# A helical minibinder against the Hpt domain-containing protein of Litoreibacter

Target, an Hpt domain-containing protein from Litoreibacter: MQQSVVESGLSHIRLRFLALLDERLDKLELEIDGIALPQRRARALASIQAEAHKIAGTAAVIGFSELGQIAALVDHSIASFCAENCNENSIKKIQGQVDELIEAGVKVVQAHSAG
Starting design, an 80-residue minibinder: MEVYREYASLLLLLVKEFGELSDSEEAERRERFYEELLERFKEEARSDEEAEEIFEEYAEKMPDDELFQLLKEEYREAIQ

Predicted starting complex, target first:
Amino acid sequence: MQQSVVESGLSHIRLRFLALLDERLDKLELEIDGIALPQRRARALASIQAEAHKIAGTAAVIGFSELGQIAALVDHSIASFCAENCNENSIKKIQGQVDELIEAGVKVVQAHSAG
Amino acid sequence: MEVYREYASLLLLLVKEFGELSDSEEAERRERFYEELLERFKEEARSDEEAEEIFEEYAEKMPDDELFQLLKEEYREAIQ
Repeated sequence: MQQSVVESGLSHIRLRFLALLDERLDKLELEIDGIALPQRRARALASIQAEAHKIAGTAAVIGFSELGQIAALVDHSIASFCAENCNENSIKKIQGQVDELIEAGVKVVQAHSAG
Repeated sequence: MEVYREYASLLLLLVKEFGELSDSEEAERRERFYEELLERFKEEARSDEEAEEIFEEYAEKMPDDELFQLLKEEYREAIQ
């Protein structure tokens, strides 16, 4: 086993993930206001769920477990809302969870961009 | 020199992480995909070129998997 290739390969994958994450966070910030607007809600939720799903699918595997868990929760909450298991409290809950996802993602990006 | 052998170790590490994460139907399919990729890599790759062909084959099986695309791109850079 060549530790240098495993270490550098994983390190490079994390850097590429962080660049994608930064773009996903911008999109999340753009879409979150649309949840409150009935006319835009369905599209905003679908867009946010797609971003959260991508984050959840990769983050924990490459070492960002907390971020991955938060993203998975957002993904799951939107899936439950879209199954018509929802009310106005569900909308506020999802908004809060998306805020938490953005906050967690920004912290991860900032912690790794100081270098 | 033979990068594919080192990447088998990376794939093994990633498969282990999948085993800790999830018990959903989607997660199980994804784990099987990486397990199959690892086994194909170990049993069938005889060169970096053959390993790259395996990556290309598997790209069609899960075209939307972000981690796989990152792995494939890193492998391509590593064998240059």

Hpt domains pass phosphoryl groups along bacterial signalling relays. The starting design covers a mostly helical face of this one, where nonpolar residues (target Val6, Ile13, Phe17, Leu20 and Val61) lie close to basic ones (target Arg16, Arg24 and Lys54).

Two binder helices do most of the work. On helix 1, binder Leu10 meets target Val6, while binder Leu14, Glu17 and Phe18 lie against target Val61. On helix 4, binder Leu67 and Leu70 cover target Thr58, Val61, Ile13, Arg16 and Phe17, and binder Glu66, Glu74 and Glu77 form salt bridges with target Arg24 and Arg16. Helix 2 adds binder Glu26, hydrogen-bonded to target His53, and binder Arg30, whose side chain bonds to the backbone of target Gly57.

Structures and outcomes alike are computed: a prediction model modelled each complex, and its assessments of the interfaces were compared. Nothing was measured. Each round altered the running best, and its mutations were carried forward only if the new design ranked higher.

1. Round 1 combined S9L + L14F + E17Q, and predicted binding was essentially unchanged, so the start remained the running best. Binder Ser9 had made only slight contact with target Val6; Leu9 rested on target Gln2 and Val6. Phe14 and Gln17 both stayed against target Val61, as Leu14 and Glu17 had. Since Val61 is nonpolar, the charge on Glu17 probably mattered little there.

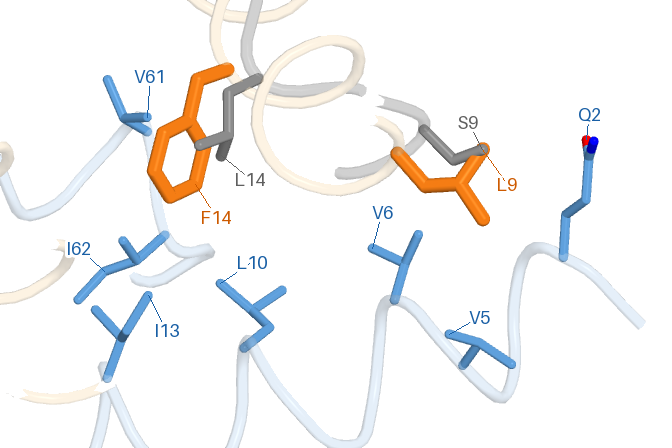
Close-up of S9L and L14F with target Val6, Ile13 and Val61; the old side chains are gray, the new ones orange and the target's residues blue. Throughout, dashed lines are the polar contacts of just the one model drawn; the text counts only contacts that most of the models share.

2. Round 2 paired E17L + E66V, and the design ranked lower; neither mutation was kept. Leu17 still touched target Val61, but Val66 gave up the salt bridge with target Arg24 and the contact with target Leu20, resting on target Lys54 instead. Losing a negative charge beside basic residues is a likely cause, although E17L was changed in the same round.

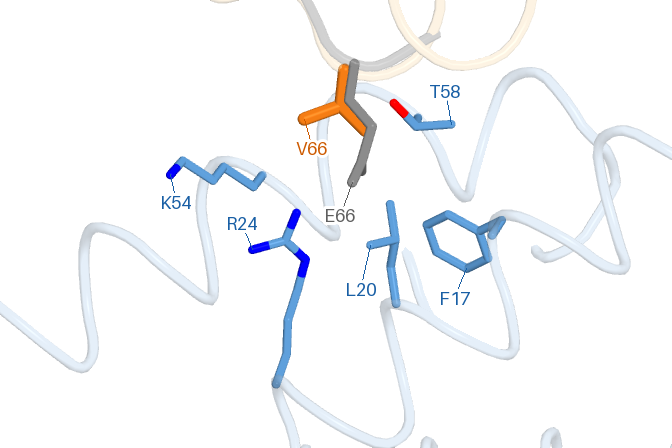
Close-up of E66V with target Leu20, Arg24 and Lys54.

3. Round 3 tested L10F + E77D, which was predicted to be strongly deleterious, and the start stayed in place. Phe10 reached target Gly9, Leu10 and Ile13 where Leu10 had met target Val6, and Asp77 kept the salt bridge with target Arg16. On contacts alone this looks like a fair exchange, so they do not explain the drop.

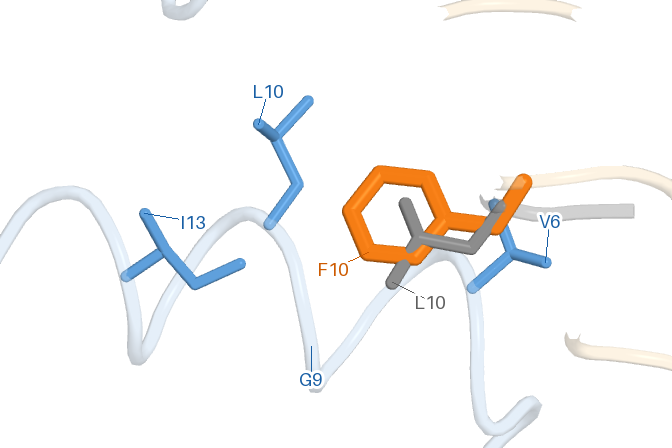
Close-up of L10F with target Val6, Gly9, Leu10 and Ile13.

4. Round 4 joined L70K + E77D, and predicted binding was greatly reduced; the running best did not change. Binder Leu70 had been set against target Ile13, Arg16 and Phe17. With Lys70 the model could not place the binder reliably, so there are no new contacts to read. A positive charge beside target Arg16 and nonpolar neighbours is a plausible reason.

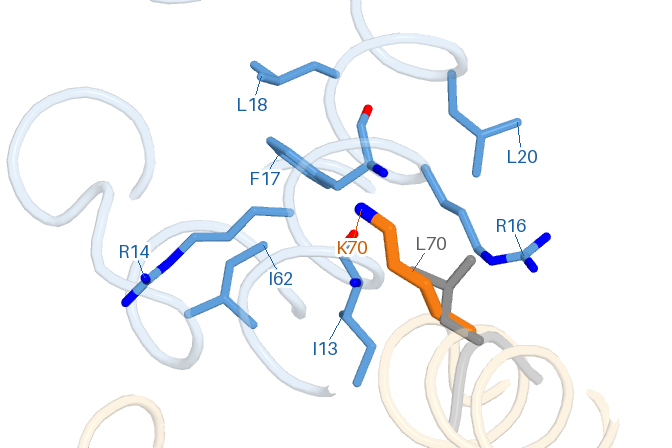
Close-up of L70K, laid onto the earlier design's pose, with target Ile13, Arg16 and Phe17.

5. Round 5 brought in R30E + E74K, and the result ranked far lower, leaving the start as the running best. Arg30 had held the backbone of target Gly57, and Glu74 had formed a salt bridge with target Arg16 and a hydrogen bond with target His12. The variant's placement was too uncertain to interpret. Lys74 would probably repel Arg16, but the two mutations cannot be separated.

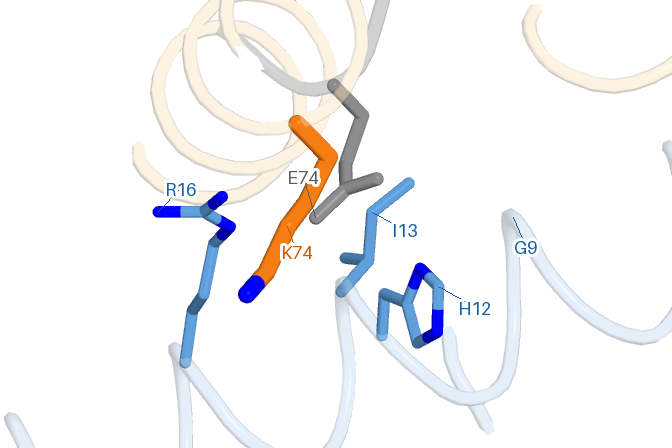
Close-up of E74K, laid onto the earlier design's pose, with target His12, Ile13 and Arg16.

6. Round 6 changed the start of helix 1 with E6M + L10R, and was predicted to be highly deleterious; neither was adopted. Glu6 had lain against target Gln2 and Val5, and Leu10 against target Val6. No dependable arrangement emerged for the variant. A charged arginine in place of leucine at a nonpolar contact is the likelier problem.

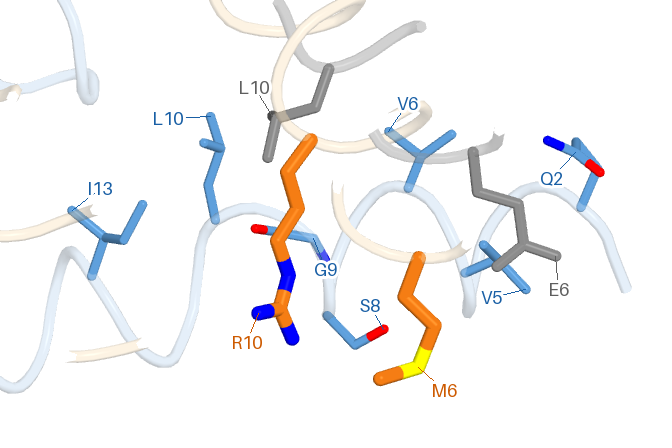
Close-up of E6M and L10R with target Gln2, Val5, Val6 and Ile13.

7. Round 7 tried S9L + E77D + Q80S, and the design ranked lower, so the start was retained. Leu9 made only light contact with target Gln2 and Val6, Asp77 held the salt bridge to target Arg16, and position 80 had no lasting contact with the target before or after. Little in these contacts accounts for the loss.

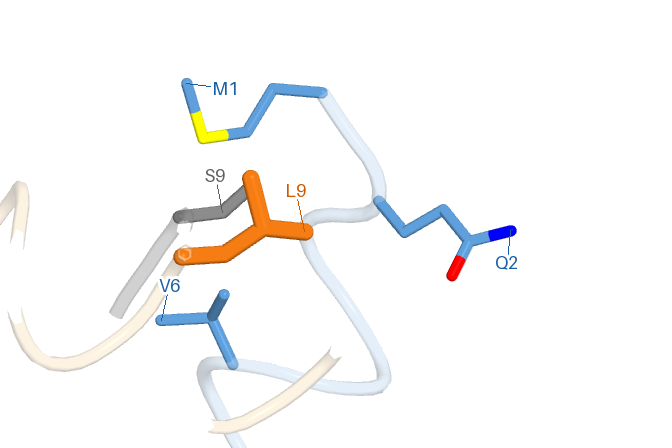
Close-up of S9L with target Met1, Gln2 and Val6.

8. Round 8 put E17M + E73F into the running best, and predicted binding fell sharply; both were dropped. Glu17 had sat against target Val61, and Glu73 had only grazed target Arg16. The model gave no trustworthy position for either replacement. Swapping two charged residues for nonpolar ones may have made the helices less well behaved in water, but the contacts cannot show this.

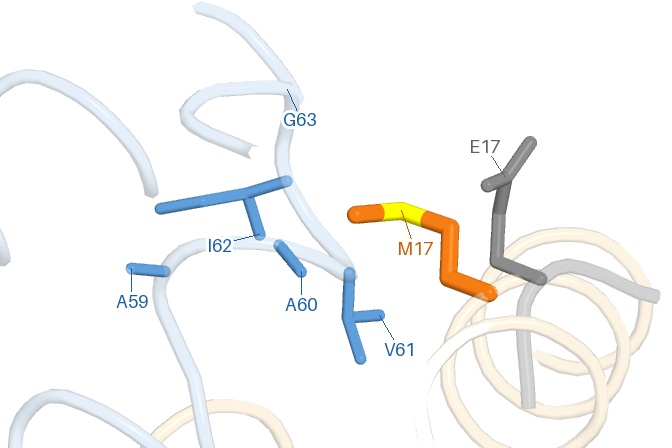
Close-up of E17M, laid onto the earlier design's pose, with target Ala60, Val61 and Ile62.

9. Round 9 made S9L + E66D + E74D, and the variant ranked far lower, with the start still the running best. Glu66 had paired with target Arg24, and Glu74 with target Arg16 and His12. Aspartate is shorter but equally negative, so a change of charge cannot be the reason. With the binder's placement in doubt, the cause stays open.

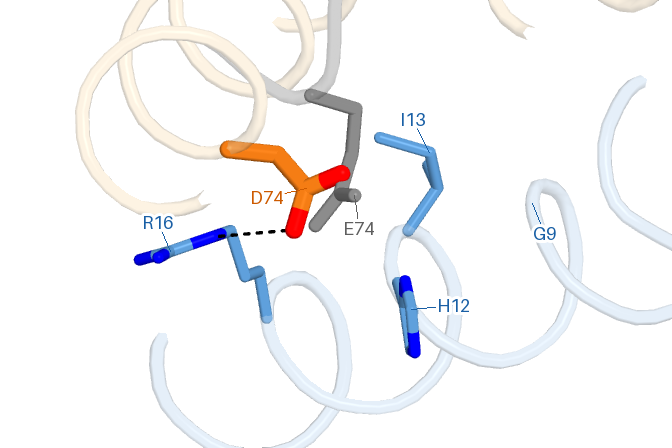
Close-up of E74D with target His12, Ile13 and Arg16.

10. Round 10 combined R30V + L67I + L70I, and was predicted to be severely deleterious; nothing was carried forward. Arg30 had bonded to the backbone of target Gly57, Leu67 had covered target Thr58 and Val61, and Leu70 had covered target Ile13, Arg16 and Phe17. The modelled pose was unreliable. Valine cannot replace arginine's polar contact, which may have contributed, but the isoleucines were not tested apart from it.

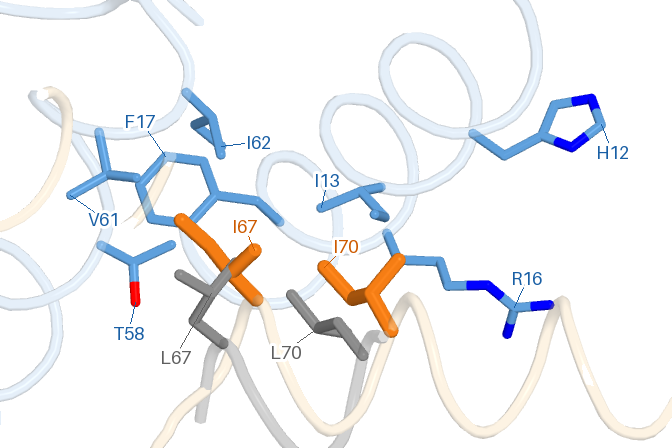
Close-up of L67I and L70I, laid onto the earlier design's pose, with target Ile13, Phe17, Thr58 and Val61.

11. Round 11 introduced F18L + E77D, and predicted binding improved, so both mutations entered the running best. Leu18 stayed against target Val61, and Asp77 kept its salt bridge with target Arg16. Nearby, binder Leu10 gained contact with target Gly9 and Leu10, while binder Leu14 loosened from Val61 and the Glu26 bond to target His53 was lost. The smaller Leu18 may let helix 1 sit more comfortably, though E77D shares any credit.

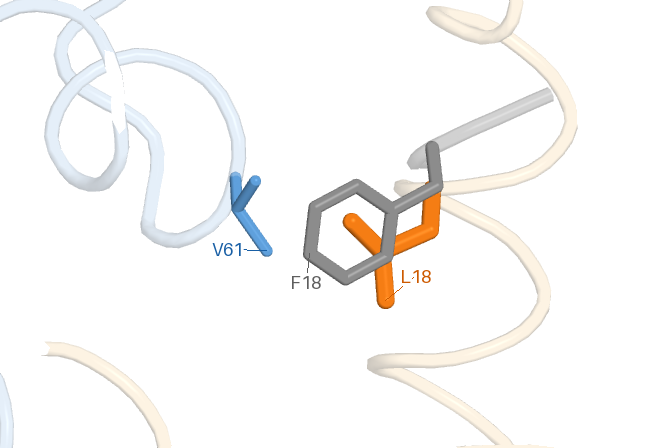
Close-up of F18L with target Val61.

12. Round 12 added L10I + E17Q to the new running best and was predicted to be neutral, so neither was taken up. Ile10 touched target Val6 and Gly9, where Leu10 had touched target Gly9 and Leu10; Gln17 remained on target Val61. Isoleucine and leucine are alike in size and polarity, which fits the flat result.

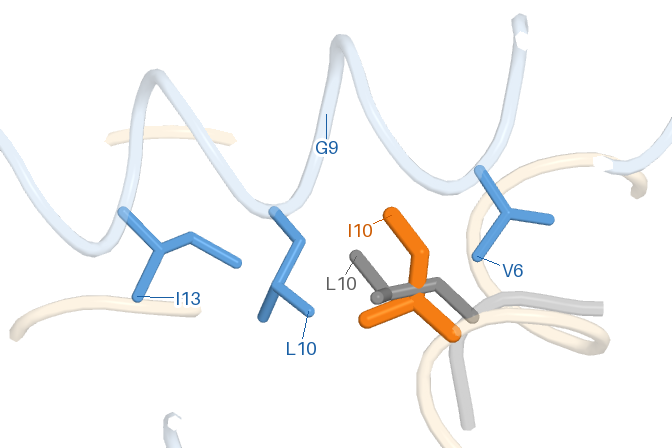
Close-up of L10I with target Val6, Gly9, Leu10 and Ile13.

13. Round 13 set E6F + L10T + E74Q together, and the design ranked far lower, leaving the round 11 design in place. Glu6 had met target Val5, Leu10 had met target Gly9 and Leu10, and Glu74 had held target Arg16 and His12. No settled pose was predicted. Gln74 has no charge to pair with Arg16, a probable weakness, but Thr10 and Phe6 may have contributed.

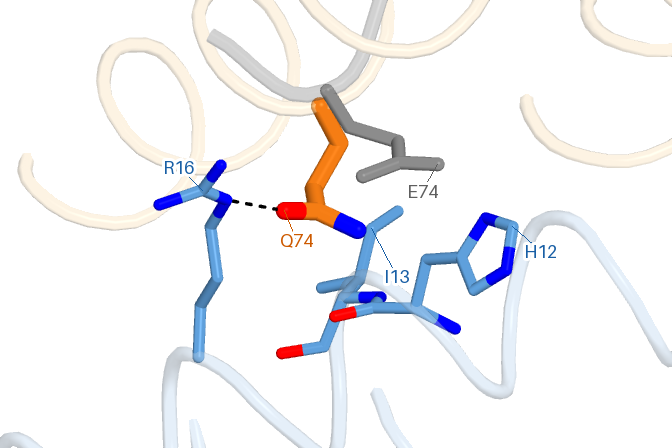
Close-up of E74Q with target His12, Ile13 and Arg16.

14. Round 14 applied L14F + E66D + E74D, and the variant ranked higher; all three joined F18L + E77D in the running best. Leu14 had made only slight contact with target Val61, whereas Phe14 covered target Ile13, Val61 and Ile62. Asp66 kept its salt bridge with target Arg24 and formed another with target Lys54, which binder Asp64 also joined. Asp74 lost target His12 but held Arg16. Larger nonpolar coverage by Phe14 is a reasonable explanation, though the aspartates were never tested without it on this background.

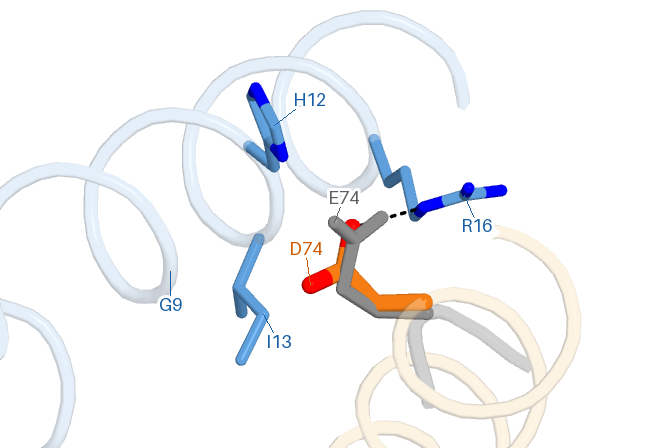
Close-up of E74D with target His12, Ile13 and Arg16.

15. Round 15 tested L10I + E17Q + D74E, and predicted binding was about the same, so the running best stood. Ile10 kept target Gly9 and Ile13, and Gln17 kept target Val61. Glu74 recovered target His12 while holding the salt bridge with Arg16, but binder Asp64 lost its salt bridge with target Lys54. Both acids carry the negative charge that Arg16 calls for, which may be why the swap cost little.

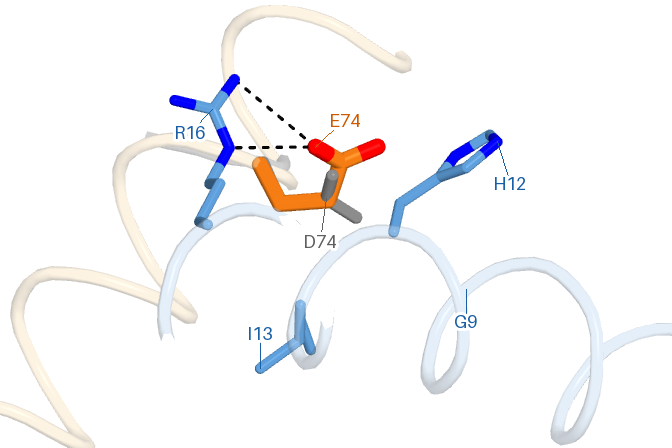
Close-up of D74E with target His12, Ile13 and Arg16.

16. Round 16 combined S9P + E26K + L71R, and was predicted to be strongly deleterious; none was kept. Ser9 and Leu71 had made only light contact with target Val6 and Ile13, while Glu26 had hydrogen-bonded to target His53. The model settled on no clear pose. Proline tends to disrupt helices, and position 9 lies within helix 1, so it is one likely culprit among three.

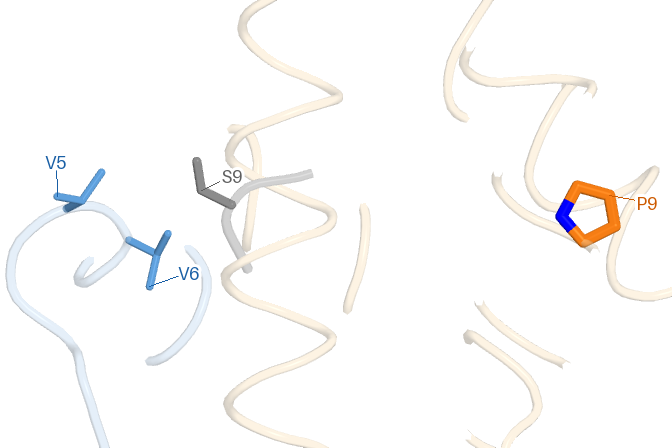
Close-up of S9P, laid onto the earlier design's pose, with target Val5 and Val6.

The best design overall was the one from round 14, carrying L14F + F18L + E66D + E74D + E77D, and it ranked far higher than the start.

Final design: MEVYREYASLLLLFVKELGELSDSEEAERRERFYEELLERFKEEARSDEEAEEIFEEYAEKMPDDDLFQLLKEDYRDAIQ

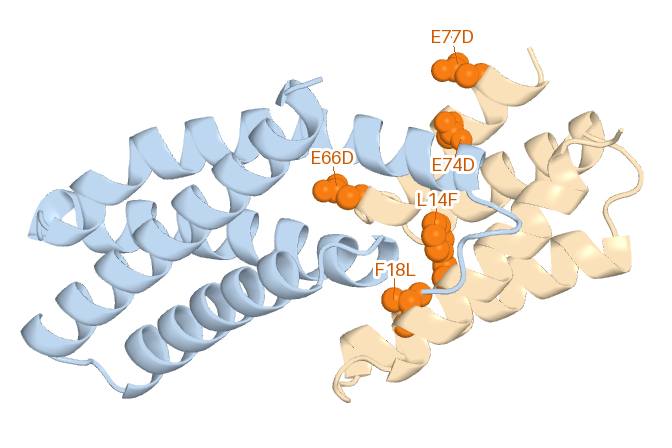
The whole final complex, with the target pale blue, the binder pale orange and the side chains that differ from the start shown as orange spheres.

What this target wants, as far as the predictions go, is a nonpolar strip flanked by negative charge. On helix 1, they favor leucine or isoleucine at position 10, facing target Gly9 and Ile13; phenylalanine, arginine and threonine there all appeared in rounds that fell sharply, though never alone. Phenylalanine at 14 and leucine at 18 suit the surface around target Val61, each supported only in combination. Position 17 tolerates glutamate or glutamine, while leucine and methionine appeared only in losing rounds.

On helix 4, the predictions favor leucine at 67 and 70, against target Thr58, Val61, Ile13 and Phe17, and an acid at 66, 74 and 77 to answer target Arg24, Lys54 and Arg16. Aspartate and glutamate both served at these three positions, but the shorter acid at 66 and 74 fared well in one setting and badly in another, so context matters. Arg30, bonded to the backbone of target Gly57, and Glu26, bonded to target His53, are best left alone, since the rounds that replaced them did poorly.

The things to avoid are positive charge on the binder near target Arg16, loss of the acids that face the basic residues, and proline within helix 1. Leucine at position 9 never came with a gain. Most of these lessons rest on mutations made together, so testing them singly would be the most useful next step.